Designing a nanobody against a DUF5679 domain

The surface covered by this nanobody was mostly beta strand, with exposed phenylalanines bordered by charged residues and a methionine-bearing loop. It belonged to a DUF5679 domain-containing protein from the unclassified Parcubacteria group.

The target sequence was: MPEIEALCMTCKHDDEAQGKKNMTNVRIEESDGRYSARGDCPDCGSNMFKFMSEGDAKEFAEEAEIEIESGDDE

The starting binder was: QVQLQESGGGLVQAGGSLRVSCAASGRSVSSLHTAWFRQAPGKEREFLAAMLRGFGPVYGDSVRGRFTISRDYAKNSVDLQLDGLRPEDTAVYYCAATEDDPDSLGDDEFDYWGQGTQVTVSS

All structures and binding changes here were computed from predicted interfaces, not measured. Numbering ran sequentially along each chain, without an antibody scheme. Each design mutated the best binder so far, the parent sequence, and was compared with it.

The first design was p.Gly56His/p.Val58Asn/p.Ser104Trp. In CDR2, Gly56 had grazed the target and Val58 had touched target Phe49; in CDR3, Ser104 had met target Leu7. Once these mutations were in, predicted affinity was higher, and this became the parent sequence. His56 hydrogen-bonded to target Glu29, Asn58 contacted target Arg38, Asn47 and Phe49, and Trp104 covered target Ala6, Leu7, Lys20 and Lys50. Broader coverage probably helped, though no mutation could be credited alone.

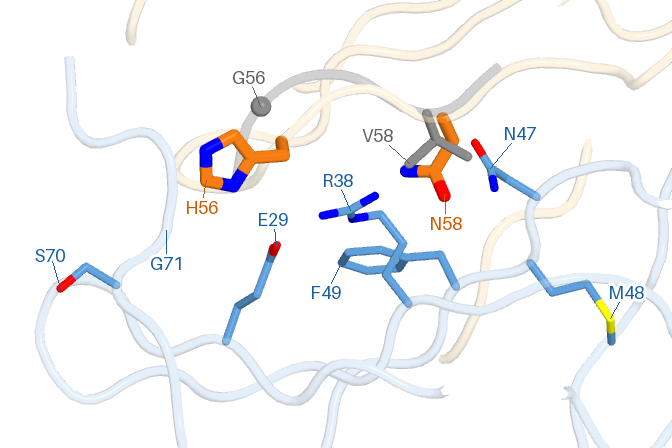
Mutations p.Gly56His/p.Val58Asn, with old side chains in gray overlaid on the new pose, new ones in orange, and target residues including Glu29, Arg38 and Phe49 in blue. These views use one predicted model apiece and draw its polar contacts as dashes; some don't hold up in repeat predictions, and the text doesn't count them.

Next, p.Leu105Ile changed a CDR3 residue that touched target Met9 and Phe49 and hydrogen-bonded to the latter's backbone. Recognition was predicted to continue about unaltered, so the parent sequence stayed. Ile105 kept only the packing against target Phe49, which apparently sufficed for a similarly sized aliphatic residue.

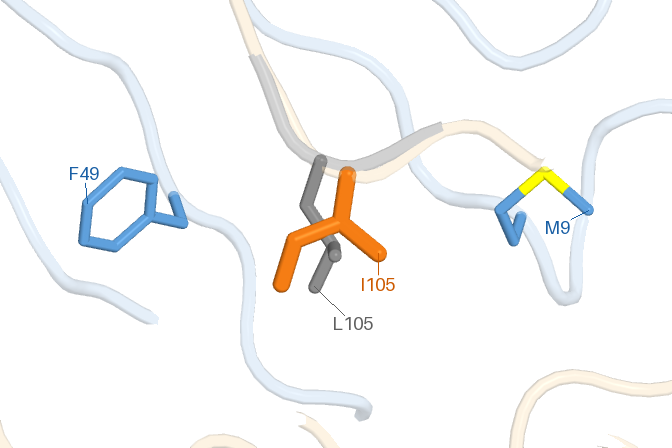
Mutation p.Leu105Ile beside target Met9 and Phe49.

In p.Arg53Glu/p.Pro57Val/p.Asp101Asn, the old Arg53 had hydrogen-bonded to target Arg34, Pro57 had brushed target Arg38 and Asn47, and Asp101 had salt-bridged target Arg34 while touching Phe51. Checked in silico, this looked like a severe downgrade. No reliable binding pose emerged; losing the salt bridge or proline's rigidity might have contributed.

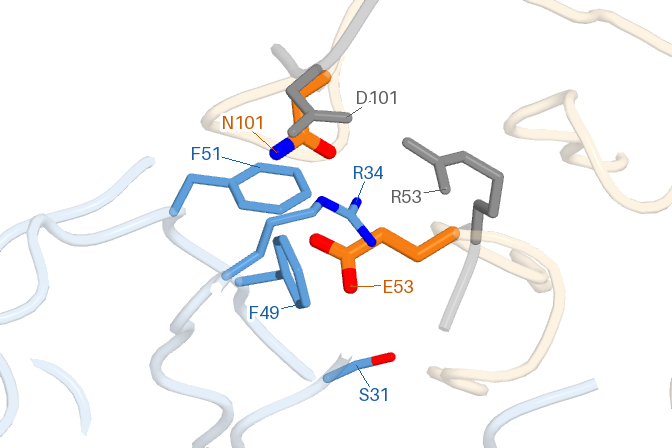
Mutations p.Arg53Glu/p.Asp101Asn overlaid on the parent pose near target Arg34 and Phe51.

On its own, p.Pro57Tyr replaced that lightly contacting CDR2 proline. It greatly weakened predicted binding, and the binder could not be placed with confidence. Proline restricts the backbone, so its value may have lain in shaping the loop.

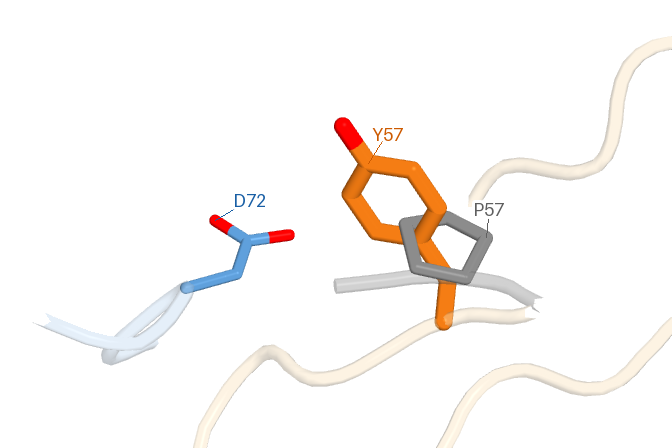
Mutation p.Pro57Tyr overlaid on the parent pose near target Asp72.

With p.Phe55Ile, the design altered a CDR2 ring nestled among target Glu29 to Ser31, Arg34 to Ser36, Phe49 and Phe51. The computed outcome against the parent sequence was a large loss, with no dependable pose. A shorter, branched side chain probably could not fill the ring's place.

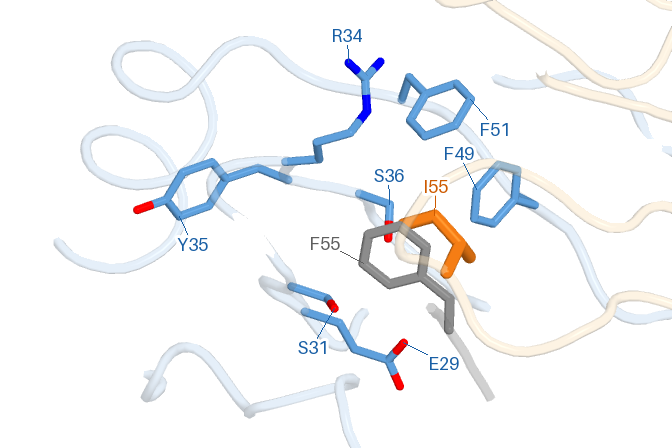
Mutation p.Phe55Ile among target Tyr35, Phe49 and Phe51.

The design p.Phe55Leu/p.His56Asn/p.Trp104Ile replaced the same ring, the histidine bonded to target Glu29 and the tryptophan over target Leu7. With these in place, expected affinity was far lower and the pose uncertain. Giving up flat rings in both loops plausibly cost too much packing.

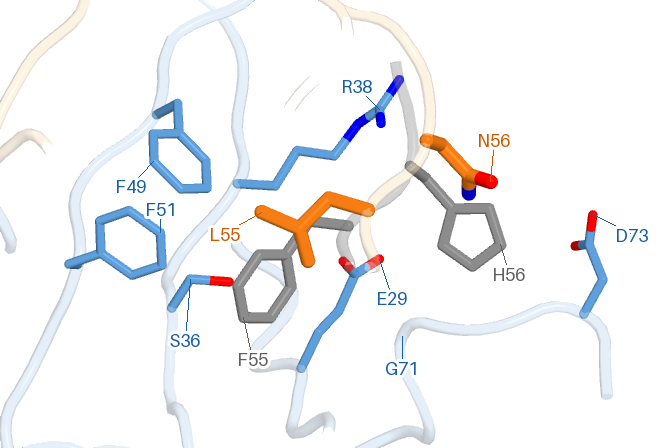
Mutations p.Phe55Leu/p.His56Asn near target Glu29, Phe49 and Phe51.

In CDR3, p.Asp107Trp replaced an aspartate salt-bridged to target Lys12. Recognition was predicted to deteriorate sharply. Trp107 found no steady partner, and binder Phe55 lost contact with target Ser31 and Phe49. The bulky ring may have disturbed the fit well beyond the salt bridge.

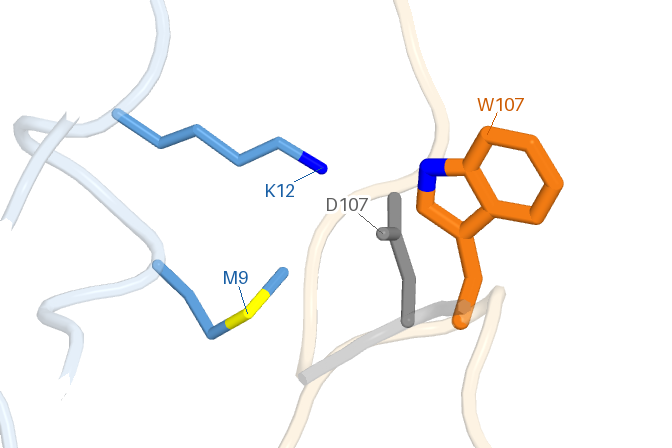
Mutation p.Asp107Trp beside target Met9 and Lys12.

In CDR2, p.Tyr59Asn changed a residue whose backbone paired with that of target Asn47. In silico, it looked like a major downgrade. Asn59 still hydrogen-bonded to target Asn47, but the backbone pairing disappeared, as did binder Phe55's contact with target Phe49. The tyrosine perhaps held this stretch in register.

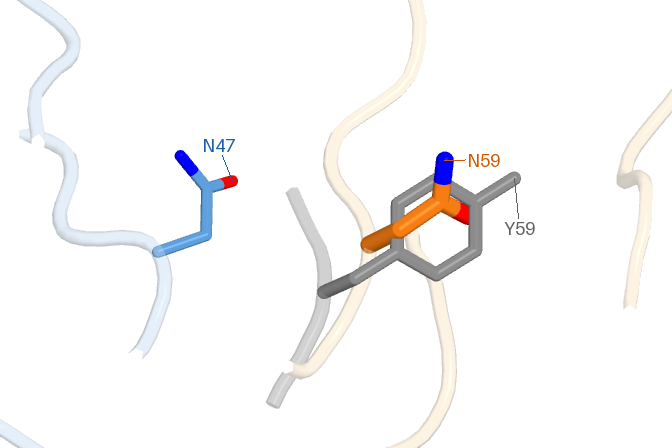
Mutation p.Tyr59Asn beside target Asn47.

The design p.Asn58Gln/p.Asp103Tyr/p.Leu105Phe altered Asn58 and Leu105, both against target Phe49, and Asp103, backbone-bonded to target Phe51. It greatly weakened modelled binding and left no trustworthy pose. Every replacement was larger, suggesting crowding around the target's phenylalanines.

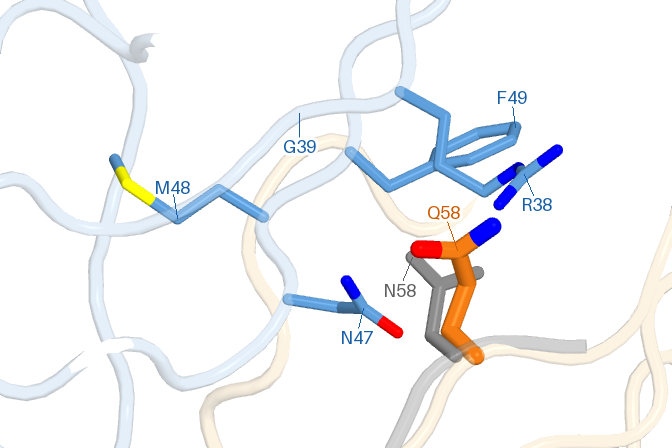
Mutation p.Asn58Gln overlaid on the parent pose near target Arg38, Asn47 and Phe49.

In p.His33Trp/p.Gly54Arg/p.Tyr59Lys, the old CDR1 His33 had touched target Phe51, while Gly54 and Tyr59 had bonded to the backbones of target Asp72 and Asn47, respectively. The predicted outcome was a heavy loss, with the complex unresolved. Arginine may not have fitted in glycine's place, but the causes could not be separated.

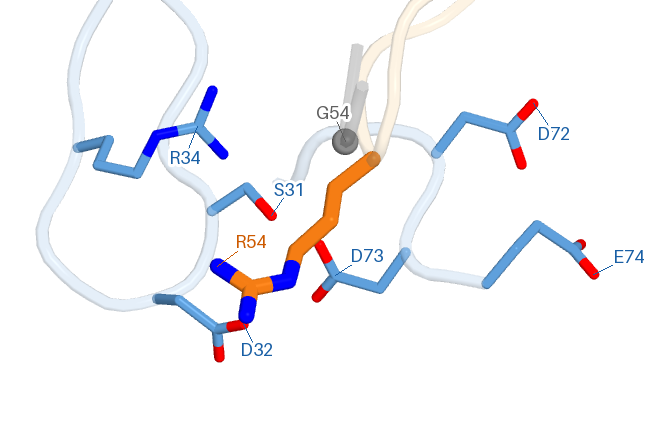
Mutation p.Gly54Arg overlaid on the parent pose near target Ser31, Arg34 and Asp72.

Then p.Gly54Tyr/p.Tyr59Phe/p.Trp104Val revisited those backbone-bonded positions, plus the tryptophan lying against target Lys20 and Lys50. Once they were changed, computed affinity was far lower, and no convincing pose remained. Added bulk at binder position 54 and reduced coverage at 104 were both plausible causes.

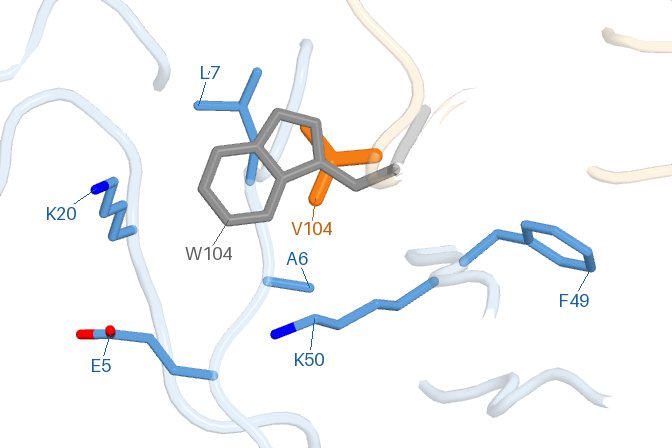
Mutation p.Trp104Val near target Leu7, Lys20 and Lys50.

The design p.Trp104Tyr/p.Leu105Tyr/p.Gly106Ile rewrote a CDR3 stretch where Trp104 covered target Leu7 and its neighbours, Leu105 met target Met9 and Phe49, and Gly106 skimmed the surface. Recognition was expected to deteriorate greatly. Tyr104 reached only target Leu7 and Met9, Tyr105 target Phe49, and Ile106 target Met9; binder Asp107 lost its salt bridge. The new contacts apparently could not replace the old coverage.

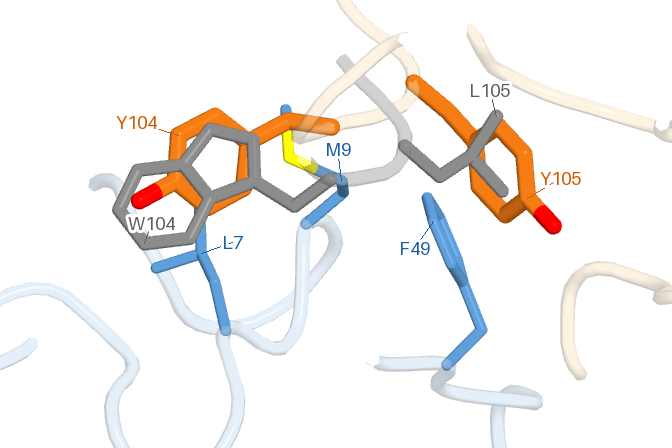
Mutations p.Trp104Tyr/p.Leu105Tyr near target Leu7, Met9 and Phe49, with the old binder overlaid on the new pose.

With p.Phe55His, another ring replaced the one lodged against target Tyr35, Phe49 and Phe51. Checked computationally, it looked like a steep downgrade, without a reliable pose. Since isoleucine had also fared badly, the site seemed to need both ring shape and hydrophobicity.

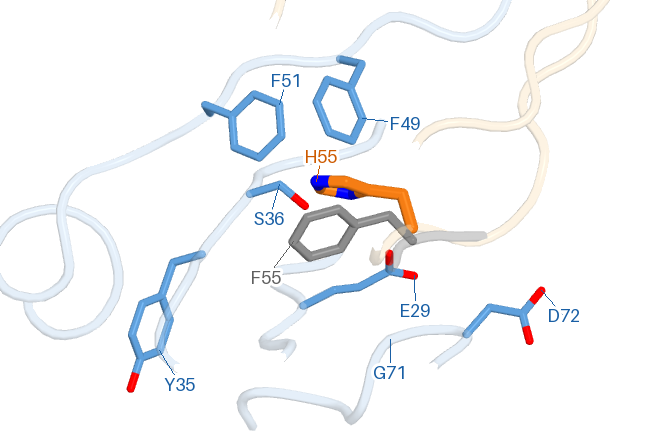
Mutation p.Phe55His overlaid on the parent pose near target Tyr35, Phe49 and Phe51.

Next, p.Leu105Trp enlarged the residue against target Met9 and Phe49. It severely weakened predicted binding, leaving the binder's placement uncertain. Isoleucine had been tolerated here, so the indole was probably too large.

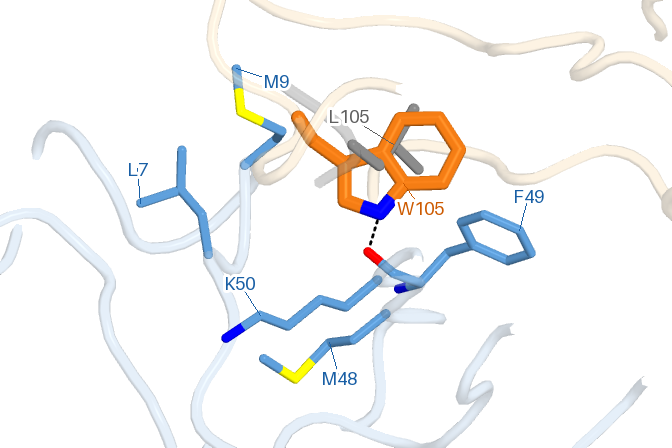
Mutation p.Leu105Trp near target Leu7, Met9 and Phe49.

The design p.His56Gly/p.Asn58Leu/p.Trp104Ser reverted the residues contacting target Glu29 and Lys50, and replaced the asparagine beside target Asn47. Relative to the parent sequence, the modelled outcome was a large loss. Leu58 kept the same partners, but Gly56 made only a backbone hydrogen bond to target Arg38, and Ser104 touched only target Leu7. This suggested that His56, Trp104 or both mattered.

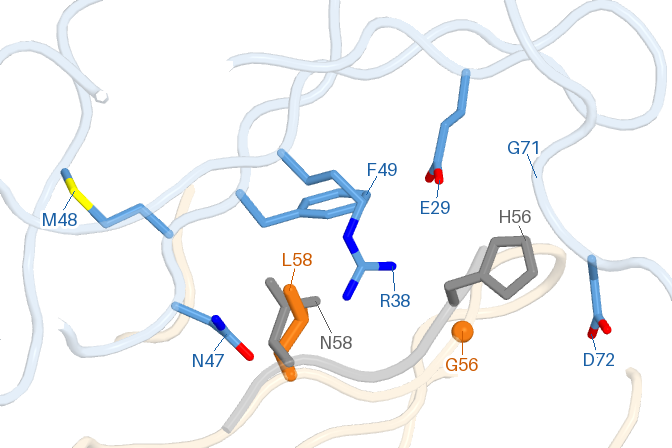
Mutations p.His56Gly/p.Asn58Leu near target Glu29, Arg38 and Asn47.

In p.Leu52Phe/p.Glu99Val/p.Leu105Ile, both old leucines had touched target Phe49, while Glu99 had lacked a steady contact. Once these were introduced, predicted affinity was higher, and this became the parent sequence. Phe52 reached target Phe49 and Phe51, Ile105 touched target Phe49, and Val99 had no steady partner. As p.Leu105Ile alone had been neutral, added aromatic packing was a likely explanation, although Val99 could have acted indirectly.

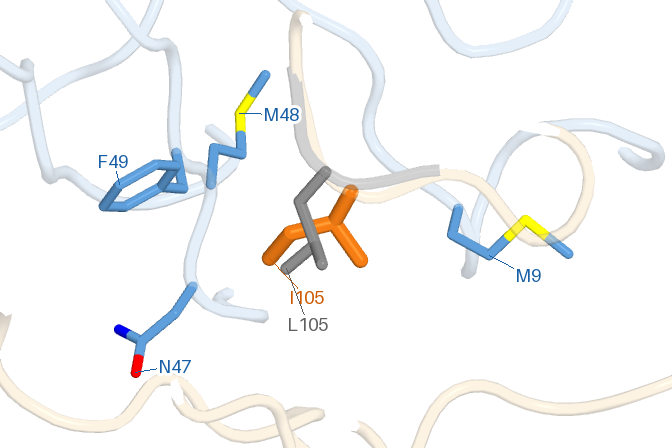
Mutation p.Leu105Ile near target Met9, Met48 and Phe49.

Then p.Asp107Lys reversed the charge of a residue now touching target Met9 and salt-bridged to target Lys12. Recognition was predicted to improve, and the mutation was carried forward. Lys107 merely grazed target Met9, while binder framework Glu44 took over the bridge to target Lys12. That exchange may have offset the loss, though the contacts did not fully explain the gain.

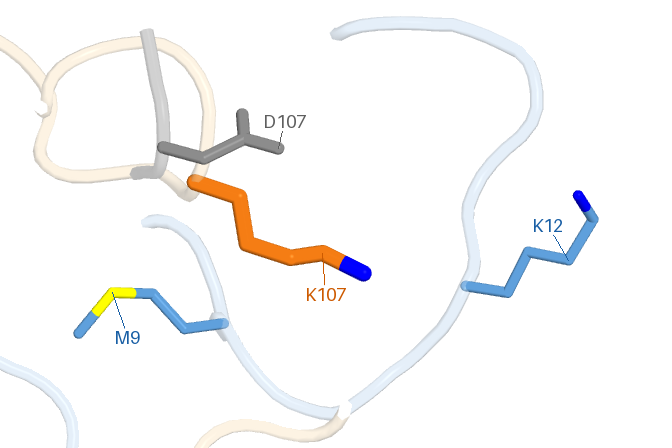
Mutation p.Asp107Lys beside target Met9 and Lys12.

In p.Asn58Phe/p.Ile105Phe/p.Phe110Ser, Asn58 had contacted target Arg38, Asn47 and Phe49, Ile105 had lain against target Met9, Phe49 and Phe51, and Phe110 had brushed target Met9. In silico, this looked like a large downgrade. Phe58 traded target Arg38 for Met48, Phe105 scarcely reached target Met9, and Ser110 had no steady contact. Binder Gly54 also lost its bond to target Asp72, suggesting that the new rings displaced the loops.

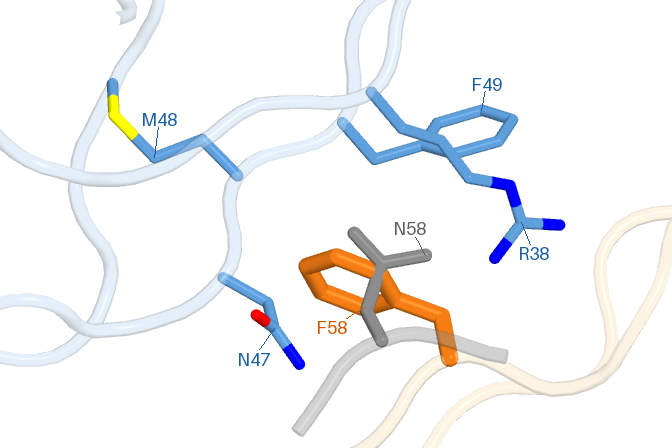
Mutation p.Asn58Phe near target Arg38, Asn47, Met48 and Phe49.

The design p.Gly54Tyr/p.His56Trp/p.Asn58Gln changed the glycine bonded to target Ser31 and Asp72, the histidine bonded to target Glu29 and the asparagine against target Phe49. It greatly weakened computed binding and gave no credible pose. The closely fitted CDR2 probably lacked room for the combined bulk.

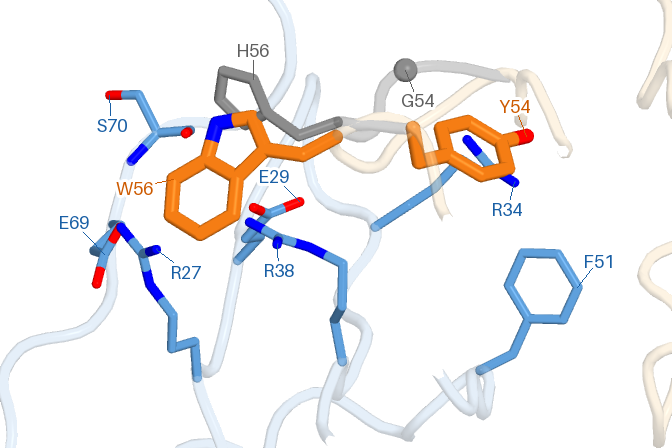
Mutations p.Gly54Tyr/p.His56Trp overlaid on the parent pose near target Glu29, Arg34 and Arg38.

The best design overall carried p.Leu52Phe/p.Gly56His/p.Val58Asn/p.Glu99Val/p.Ser104Trp/p.Leu105Ile/p.Asp107Lys. It was predicted to bind far better than the start, with a confidently modelled interface.

Its sequence was: QVQLQESGGGLVQAGGSLRVSCAASGRSVSSLHTAWFRQAPGKEREFLAAMFRGFHPNYGDSVRGRFTISRDYAKNSVDLQLDGLRPEDTAVYYCAATVDDPDWIGKDEFDYWGQGTQVTVSS

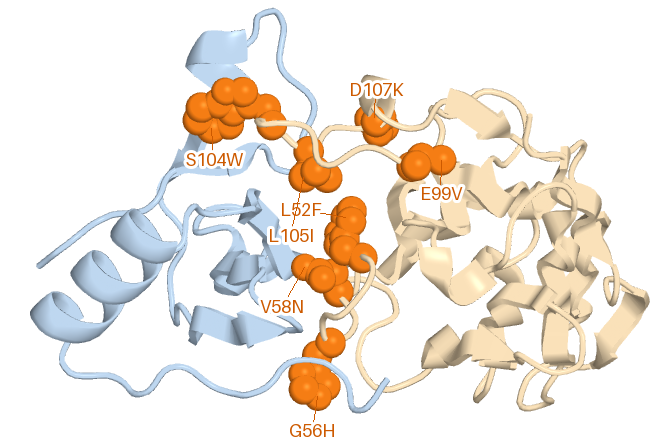
The final complex, with the target pale blue, the binder pale orange and side chains differing from the start as orange spheres.

The predictions favored a binder that surrounded target Phe49 and Phe51 with well-fitted hydrophobic side chains: phenylalanine at 55, probably phenylalanine at 52, and leucine or isoleucine at 105. Around that core, they favored His56 bonding to target Glu29, a compact Asn58, Trp104 spanning target Leu7, Lys20 and Lys50, and Asp101 paired with target Arg34, although these were changed only in combinations. Binder Gly54, Pro57 and Tyr59 seemed best retained for loop shape and backbone bonding, and lysine was preferred at 107. The changes to avoid were a smaller or more polar residue at binder position 55, aromatic bulk at 57, 105 or 107, and probably any large side chain at 54.